Designing a minibinder for a DUF488 domain-containing protein

The target is a DUF488 domain-containing protein from a Pseudobdellovibrionaceae bacterium.

Target sequence: MKNLKIYTVGYEGQNIDDFVAGLKKKRVKMIADLRKNPLSRKPGFSKRRLAAALESVGIDYRHYPGLGVPSEWRQRARAGKMTRPEMFRRYEKQILPKHQEELAEIMSGIARPGYALLCYEADASDCHRRSVTEAIQRRARGRVEVVDLRIPPPKTGAR

Starting binder: MKEVIKKLIEILEKHRENLDDAEDETYDFLQEWLRKNGGEPGADDEFMDIVDAFYELKEIFEKQ

Predicted structure:
């Protein structure tokens, strides 16, 4: 029996053109955006601009704000008032149980190849997308392989 | 920050029928905000606070 694959990817250190080209080269077909608040200082990565760039190369986009980390928790972690591991434990206990429909949609979508979860951090272990893939693996009883994509960063001197 | 919150509310009221347009205008507002304030100490944190405030307000507008 073949294992399904779910991909993860972060855009930390990327520009939009190289990121989208890298996703196409890796044969990504669907991006599930896990950011609660998808406005970014980085050009091209705010929700509507990102979706348009992905669609221009045939990559579908879906935003799952319910699977995002609450703003208050991110603010507390930024202020040093909560560690990031504590934030992820709270996310797993309090957010994921309330969003089982979204997890079920993702489970259905990974039946097709090239399904990737997106957030900011390059390292998946620094992002709640790790909590999501662990929940997906539990639902699938381990029959889903997680592939953390690394898109090469742009070279120095990028404009 | 009171002036920024007032502006965010104005943007959301203007685009009540399509809140994705409110996101786009907020993006444009934030680009101008960065031009004026982005070099100040704490600007990165303040930018994130403004984004968070926008989405909190947007949720209120979505619920009625």
């Amino acid at each position: 029996m073949k294992n399904l694959k779910i991909y993860t990817v972060g855009y930390e250190g990327q520009n939009i053109d190289d990121f989208v080209a890298g996703l196409k080269k890796k044969r990504v077909k669907m991006i599930a955006d896990l950011r609660k608040n998808p406005l970014s200082r980085k050009p091209g990565f705010s929700k509507r601009r990102l979706a348009a760039a992905l669609e221009s190369v045939g990559i579908d986009y879906r935003h799952y704000p319910g699977l995002g980390v609450p703003s208050e928790w991110r603010q507390r972690a930024r202020a040093g008032k909560m560690t990031r591991p504590e934030m992820f434990r709270r996310y797993e206990k309090q957010i994921l149980p309330k969003h089982q429909e979204e997890l079920a949609e993702i489970m259905s979508g990974i039946a097709r190849p090239g399904y990737a979860l997106l957030c900011y951090e390059a390292d998946a272990s620094d992002c709640h997308r790790r909590s999501v893939t662990e929940a997906i693996q539990r639902r699938a009883r381990g029959r889903v392989e997680v592939v953390d994509l690394r898109i090469p960063p742009p070279k120095t001197g990028a404009r | 920050m009171k002036e920024v919150i007032k502006k965010l509310i104005e943007i959301l009221e203007k685009h009540r029928e399509n809140l994705d347009d409110a996101e786009d205008e907020t993006y444009d507002f934030l680009q101008e905000w960065l031009r004026k304030n982005g070099g100040e100490p704490g600007a990165d944190d303040e930018f994130m606070d403004i984004v968070d405030a926008f989405y909190e307000l947007k949720e209120i507008f979505e619920k009625q």

All structures and binding effects described here are predicted by computation, and none has been measured.

What does D28G/M48L do to the starting binder? Its Asp28, in helix 2, grazes target Arg49, and its Met48, in helix 3, packs against target Arg78. The mutant is computed to be unfavorable. It has no reliable binding pose, perhaps because glycine loosens the helix or branched leucine fits Arg78 less well.

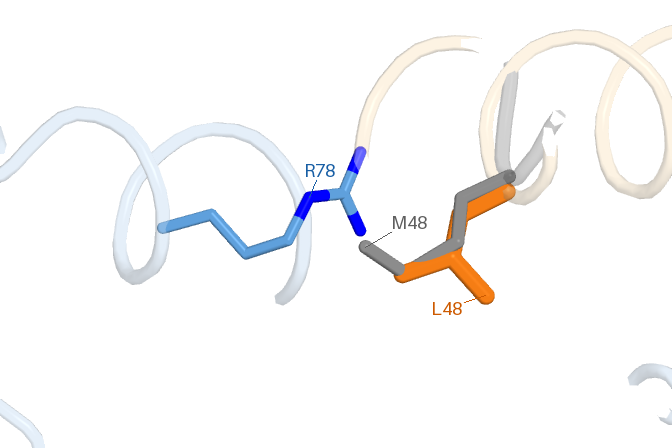
M48L is shown near target Arg78, with the old side chain gray, the new one orange and target residues blue. The close-ups each come from a single predicted structure, whose polar contacts are dashed; the text counts only contacts that most of the models share.

How does E23D/D49Y fare? Binder Glu23 and Asp49 form salt bridges with target Lys47 and Arg78, respectively. This pair is computed to be strongly unfavorable, and no dependable pose emerges. Shortening one acid and replacing the other with a neutral ring may weaken both charge pairs.

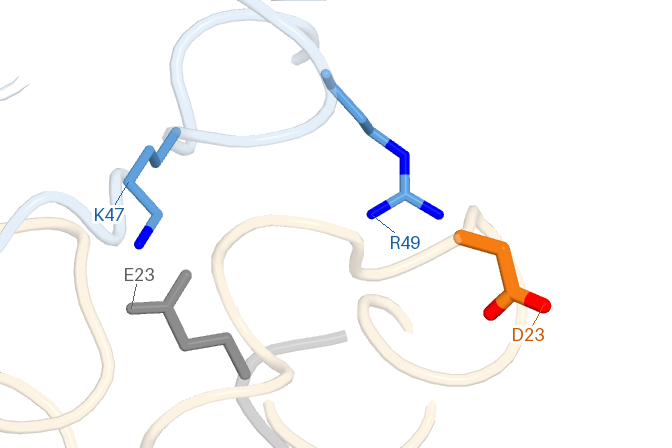
E23D is overlaid on the earlier pose beside target Lys47 and Arg49.

What about D45S/E59K? In binder helix 3, Asp45 pairs with target Arg78 and Glu59 with target Lys36. The computed effect is unfavorable, so the starting binder remains the working design. The mutant's placement is uncertain, but losing two acids and adding a lysine probably suits this positively charged surface poorly.

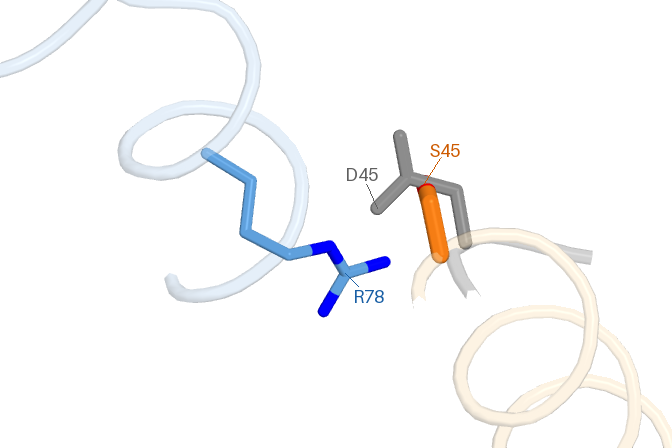
D45S is shown with target Arg78.

What follows from D44E/E56P? Binder Asp44 packs against target Arg41 and forms a salt bridge with it, while Glu56 only brushes target Ser71. The result is computed to be very unfavorable. No pose can be trusted. Proline within helix 3 may break its backbone hydrogen bonding, though the longer acid could also contribute.

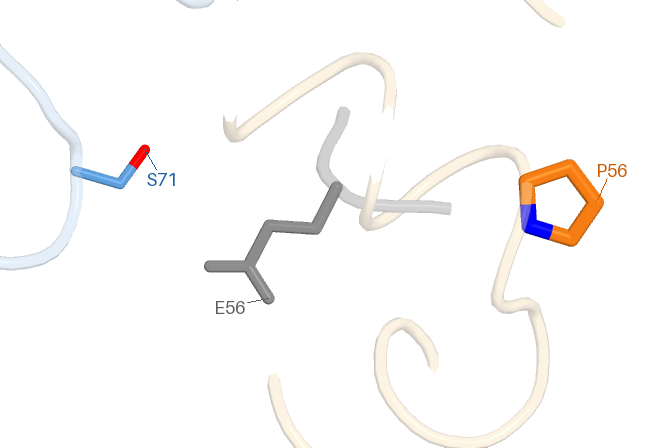
E56P is overlaid on the earlier pose near target Ser71.

What happens with D44P/M48R? Binder Asp44 again gives up its pairing with target Arg41, and Met48 is the residue resting against target Arg78. This mutant is computed to be favorable and becomes the working design. Pro44 still packs on Arg41, and the binder's new Arg48 packs on Arg78 despite their like charges. Binder Asp52 takes over from Asp45 in bridging to Arg78, and Phe54 loses contact with target Leu39. These contacts do not clearly explain the gain, although proline is often well accommodated at the start of a helix, where position 44 sits.

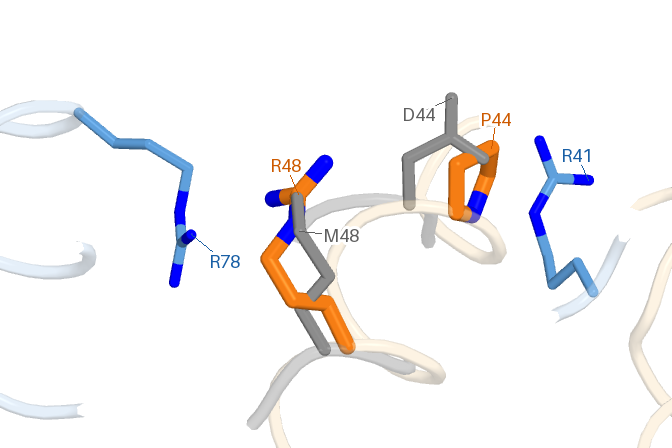
M48R and D44P are shown with target Arg41 and Arg78.

How does the working design respond to Y27L/F47V? Binder Tyr27 packs against target Leu39, Ser46 and Arg49, and Phe47 against target Ser40 and Arg41. Together the substitutions are computed to be unfavorable. The binder adopts a different pose, with Leu27 on target Pro38 and Leu39, and Val47 scarcely reaching Leu39. Valine may be too small to cover the target loop, and leucine offers nothing polar to Ser46 or Arg49.

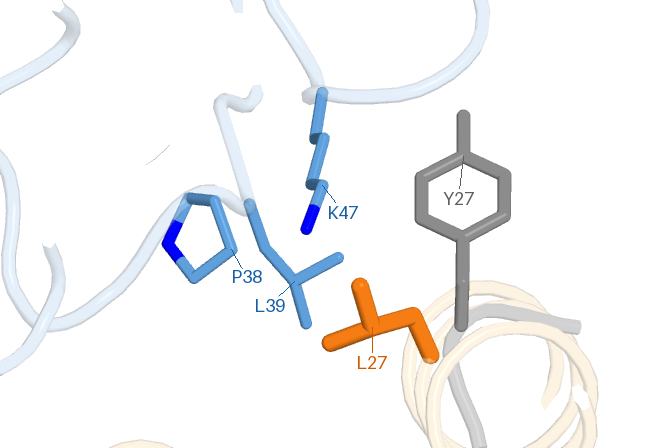
Y27L is shown near target Pro38, Leu39 and Lys47, with the old binder overlaid on the new pose.

What is the effect of D20E/E56D? In the working design, binder Asp20 only skims target Lys47 and Arg48, and Glu56 has slight contact with target Ser71 and Gln75. The change is computed to be favorable, and both substitutions are carried forward. Glu20 makes a salt bridge with Lys47, while Asp56 stays marginal, near target Lys36 and Ser71. Glutamate's extra reach is a plausible reason, though it is not tested alone.

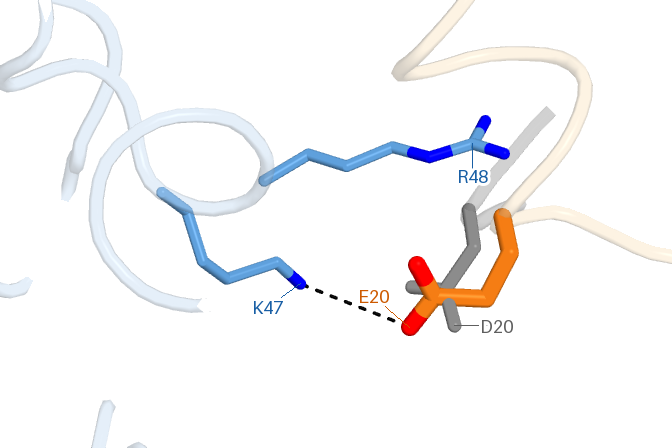
D20E is shown with target Lys47 and Arg48.

Where does R48Q/Y55L lead? Binder Arg48 lies against target Arg78, and Tyr55 covers target Asn37, Pro38 and Leu39. The mutant is computed to be highly unfavorable. With no credible pose, the cause is uncertain, but both replacements are smaller and may leave these surfaces poorly covered.

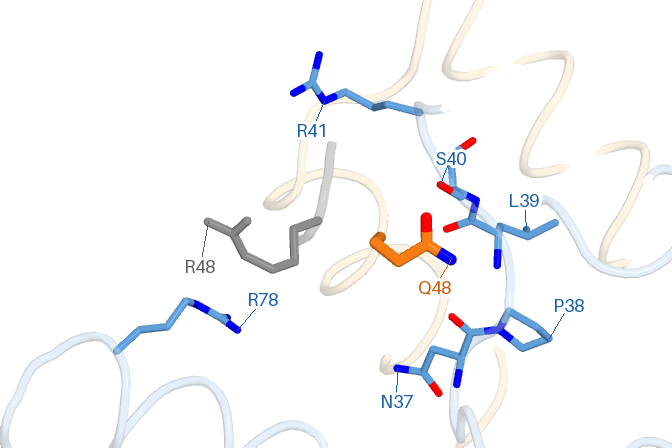
R48Q is overlaid on the earlier pose with target Asn37, Pro38, Leu39, Ser40, Arg41 and Arg78.

What comes of Y27D/G42N? Binder Tyr27 packs on target Leu39, Ser46 and Arg49 and hydrogen-bonds to that arginine, while Gly42, in a loop, makes no lasting target contact. The pair is computed to be favorable and joins the working design. Asp27 still touches Leu39, hydrogen-bonds to Ser46 and forms a salt bridge with Arg49. Binder Asp28 also gains a bridge to Arg49, and Thr26 and Phe47 now pack on Leu39, although Glu59 loses target Lys36. A compact acid probably lets helix 2 fit better. Asn42 makes no steady contact, but an indirect contribution remains possible.

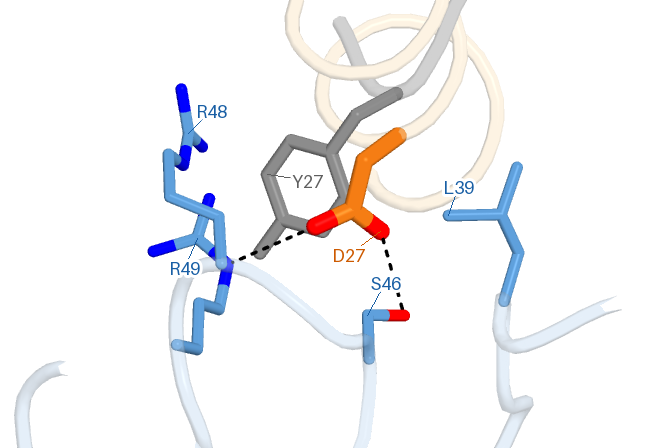
Y27D is shown with target Leu39, Ser46, Arg48 and Arg49.

What does D27E/R48D change? Binder Asp27 engages target Leu39, Ser46 and Arg49, and binder Arg48 packs on target Arg78. Here the computed outcome is strongly unfavorable. Glu27 keeps the hydrogen bond but not the salt bridge, and Asp48 has no steady partner despite carrying the opposite charge to Arg78. Binder Leu30 and Phe47 also lose Leu39. Side-chain length may matter as much as charge at these positions.

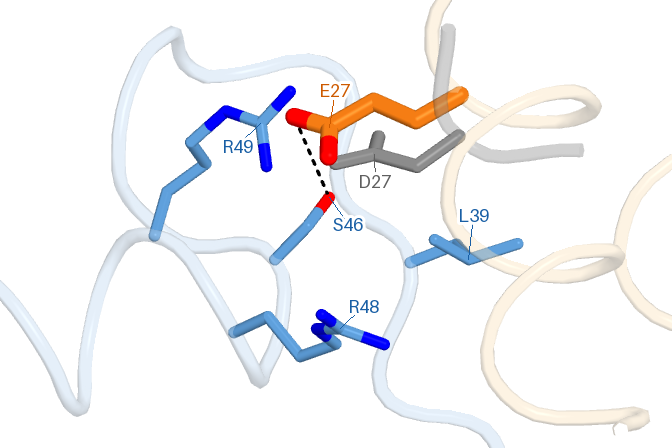
D27E is shown with target Leu39, Ser46, Arg48 and Arg49.

And E23M/F47D? Binder Glu23 packs and pairs with target Lys47, while Phe47 lies across target Leu39, Ser40 and Arg41. These substitutions are computed to be very unfavorable. Met23 packs on target Pro38, Leu39 and Lys47 without a salt bridge, and Asp47 holds no steady contact. The pose shifts, adding some helix 2 contacts but costing helix 3 contacts with target Asn37, Arg41 and Arg78. Losing both a charge pair and a broad aromatic surface is the likely cause.

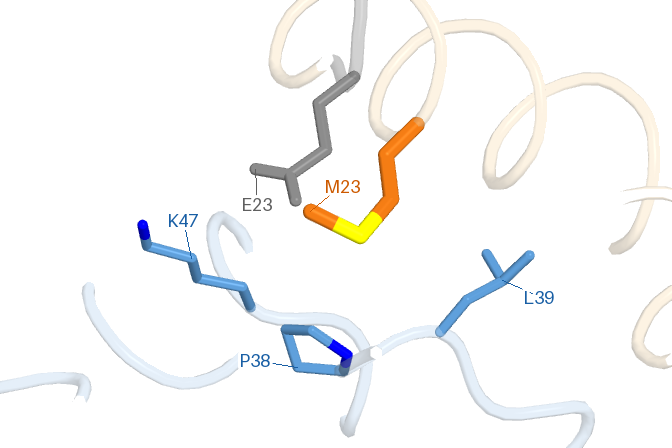
E23M is shown with target Pro38, Leu39 and Lys47.

How does L30D/V51E turn out? Binder Leu30 and Val51 pack on target Leu39 from helices 2 and 3. The mutant is computed to be severely unfavorable and finds no convincing pose. Burying acids against a leucine is probably costly, however positive the surrounding surface is.

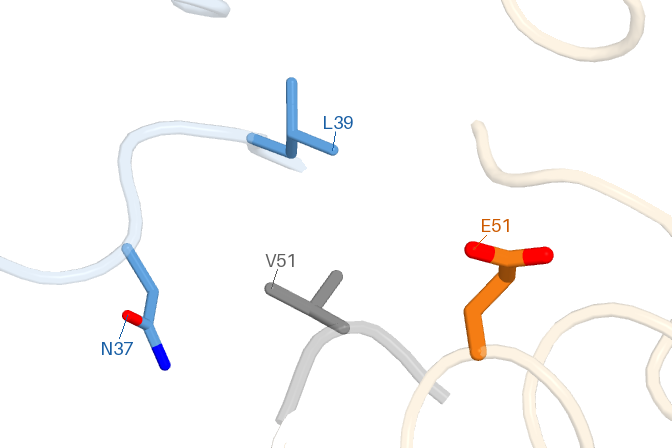
V51E is overlaid on the earlier pose beside target Asn37 and Leu39.

What results from D24I/D27N? Binder Asp24 packs on target Arg48, and Asp27 touches target Leu39, hydrogen-bonds to Ser46 and pairs with Arg49. A large unfavorable effect is computed. Ile24 keeps the packing, and Asn27 keeps Leu39 and Ser46, but neither it nor binder Asp28 now bridges to Arg49. New contacts elsewhere, including binder Asp49 pairing with target Arg78, do not compensate. This suggests that negative charge matters along this face of helix 2.

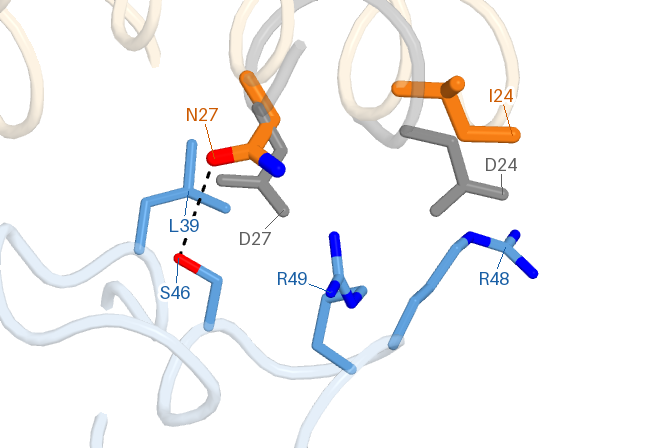
D27N and D24I are shown with target Leu39, Ser46, Arg48 and Arg49.

What does E20K/D52S bring? Binder Glu20 pairs with target Lys47, while Asp52 hydrogen-bonds to target Asn37 and Gln75 and packs on Ser71. This combination is computed to be deeply unfavorable. Lys20 has no stable contact, and Ser52 only grazes Asn37 and Ser71. Although binder Val51 gains contact with Asn37, the lost salt bridge and hydrogen bonds probably count for more.

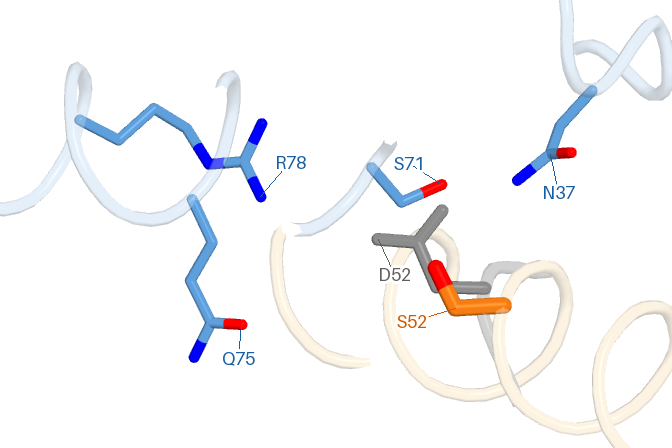
D52S is shown with target Asn37, Ser71, Gln75 and Arg78.

What happens under D28F/Y55I? Binder Asp28 bridges to target Arg48 and Arg49, and Tyr55 rests on target Asn37, Pro38 and Leu39. The effect is computed to be strongly unfavorable. Phe28 finds no steady partner, and Ile55 packs on target Lys36, Asn37 and Pro38 but misses Leu39. Added packing by binder Val51 and Phe54 apparently cannot replace two salt bridges and the tyrosine ring.

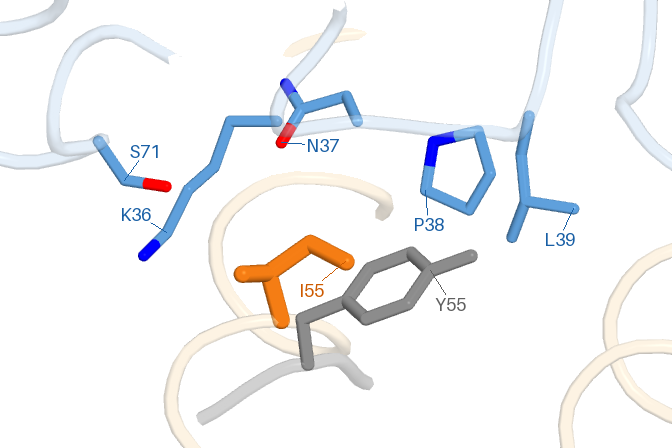
Y55I is shown with target Lys36, Asn37, Pro38, Leu39 and Ser71.

How does L34R/P44D compare? Binder Leu34 and Pro44 both pack against target Arg41. The mutant is computed to be far less favorable. Arg34 packs on Arg41 and hydrogen-bonds to its backbone, and Asp44 restores the original salt bridge, but binder Phe47 loses target Leu39. The contacts explain this poorly, though the new polar bonds may not repay disturbed hydrophobic packing.

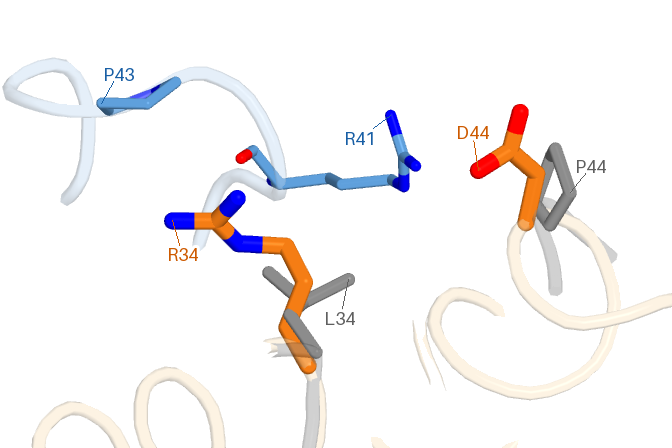
L34R and P44D are shown with target Arg41 and Pro43.

The best design overall carries D20E/Y27D/G42N/D44P/M48R/E56D. It is computed to be far more favorable than the starting binder, with a confidently predicted interface.

Final binder: MKEVIKKLIEILEKHRENLEDAEDETDDFLQEWLRKNGGEPNAPDEFRDIVDAFYDLKEIFEKQ

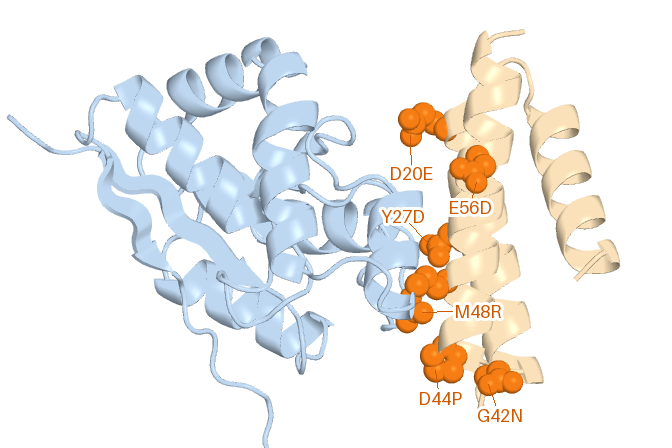
The final complex is shown with the target pale blue, the binder pale orange and side chains that differ from the start as orange spheres.

What does this target want from a binder? Since substitutions come in pairs, individual preferences are inferred. The predictions favor acids along binder helix 2: glutamates at 20 and 23 for target Lys47, and aspartates at 24, 27 and 28 for target Arg48 and Arg49, with Asp27 also bonding to Ser46. They favor uncharged packing around target Leu39 from binder Thr26, Leu30, Phe47, Val51 and Tyr55, and against target Arg41 from binder Leu34, Pro44 and Phe47. In helix 3, they also favor Asp52 for hydrogen bonds to target Asn37 and Gln75, and a long side chain such as arginine at 48 against target Arg78.

The predictions argue against acids at binder positions 30, 47 and 51, smaller replacements for the rings at 47 and 55, removing or reversing the helix 2 charges, and placing glycine or proline in the middle of a helix.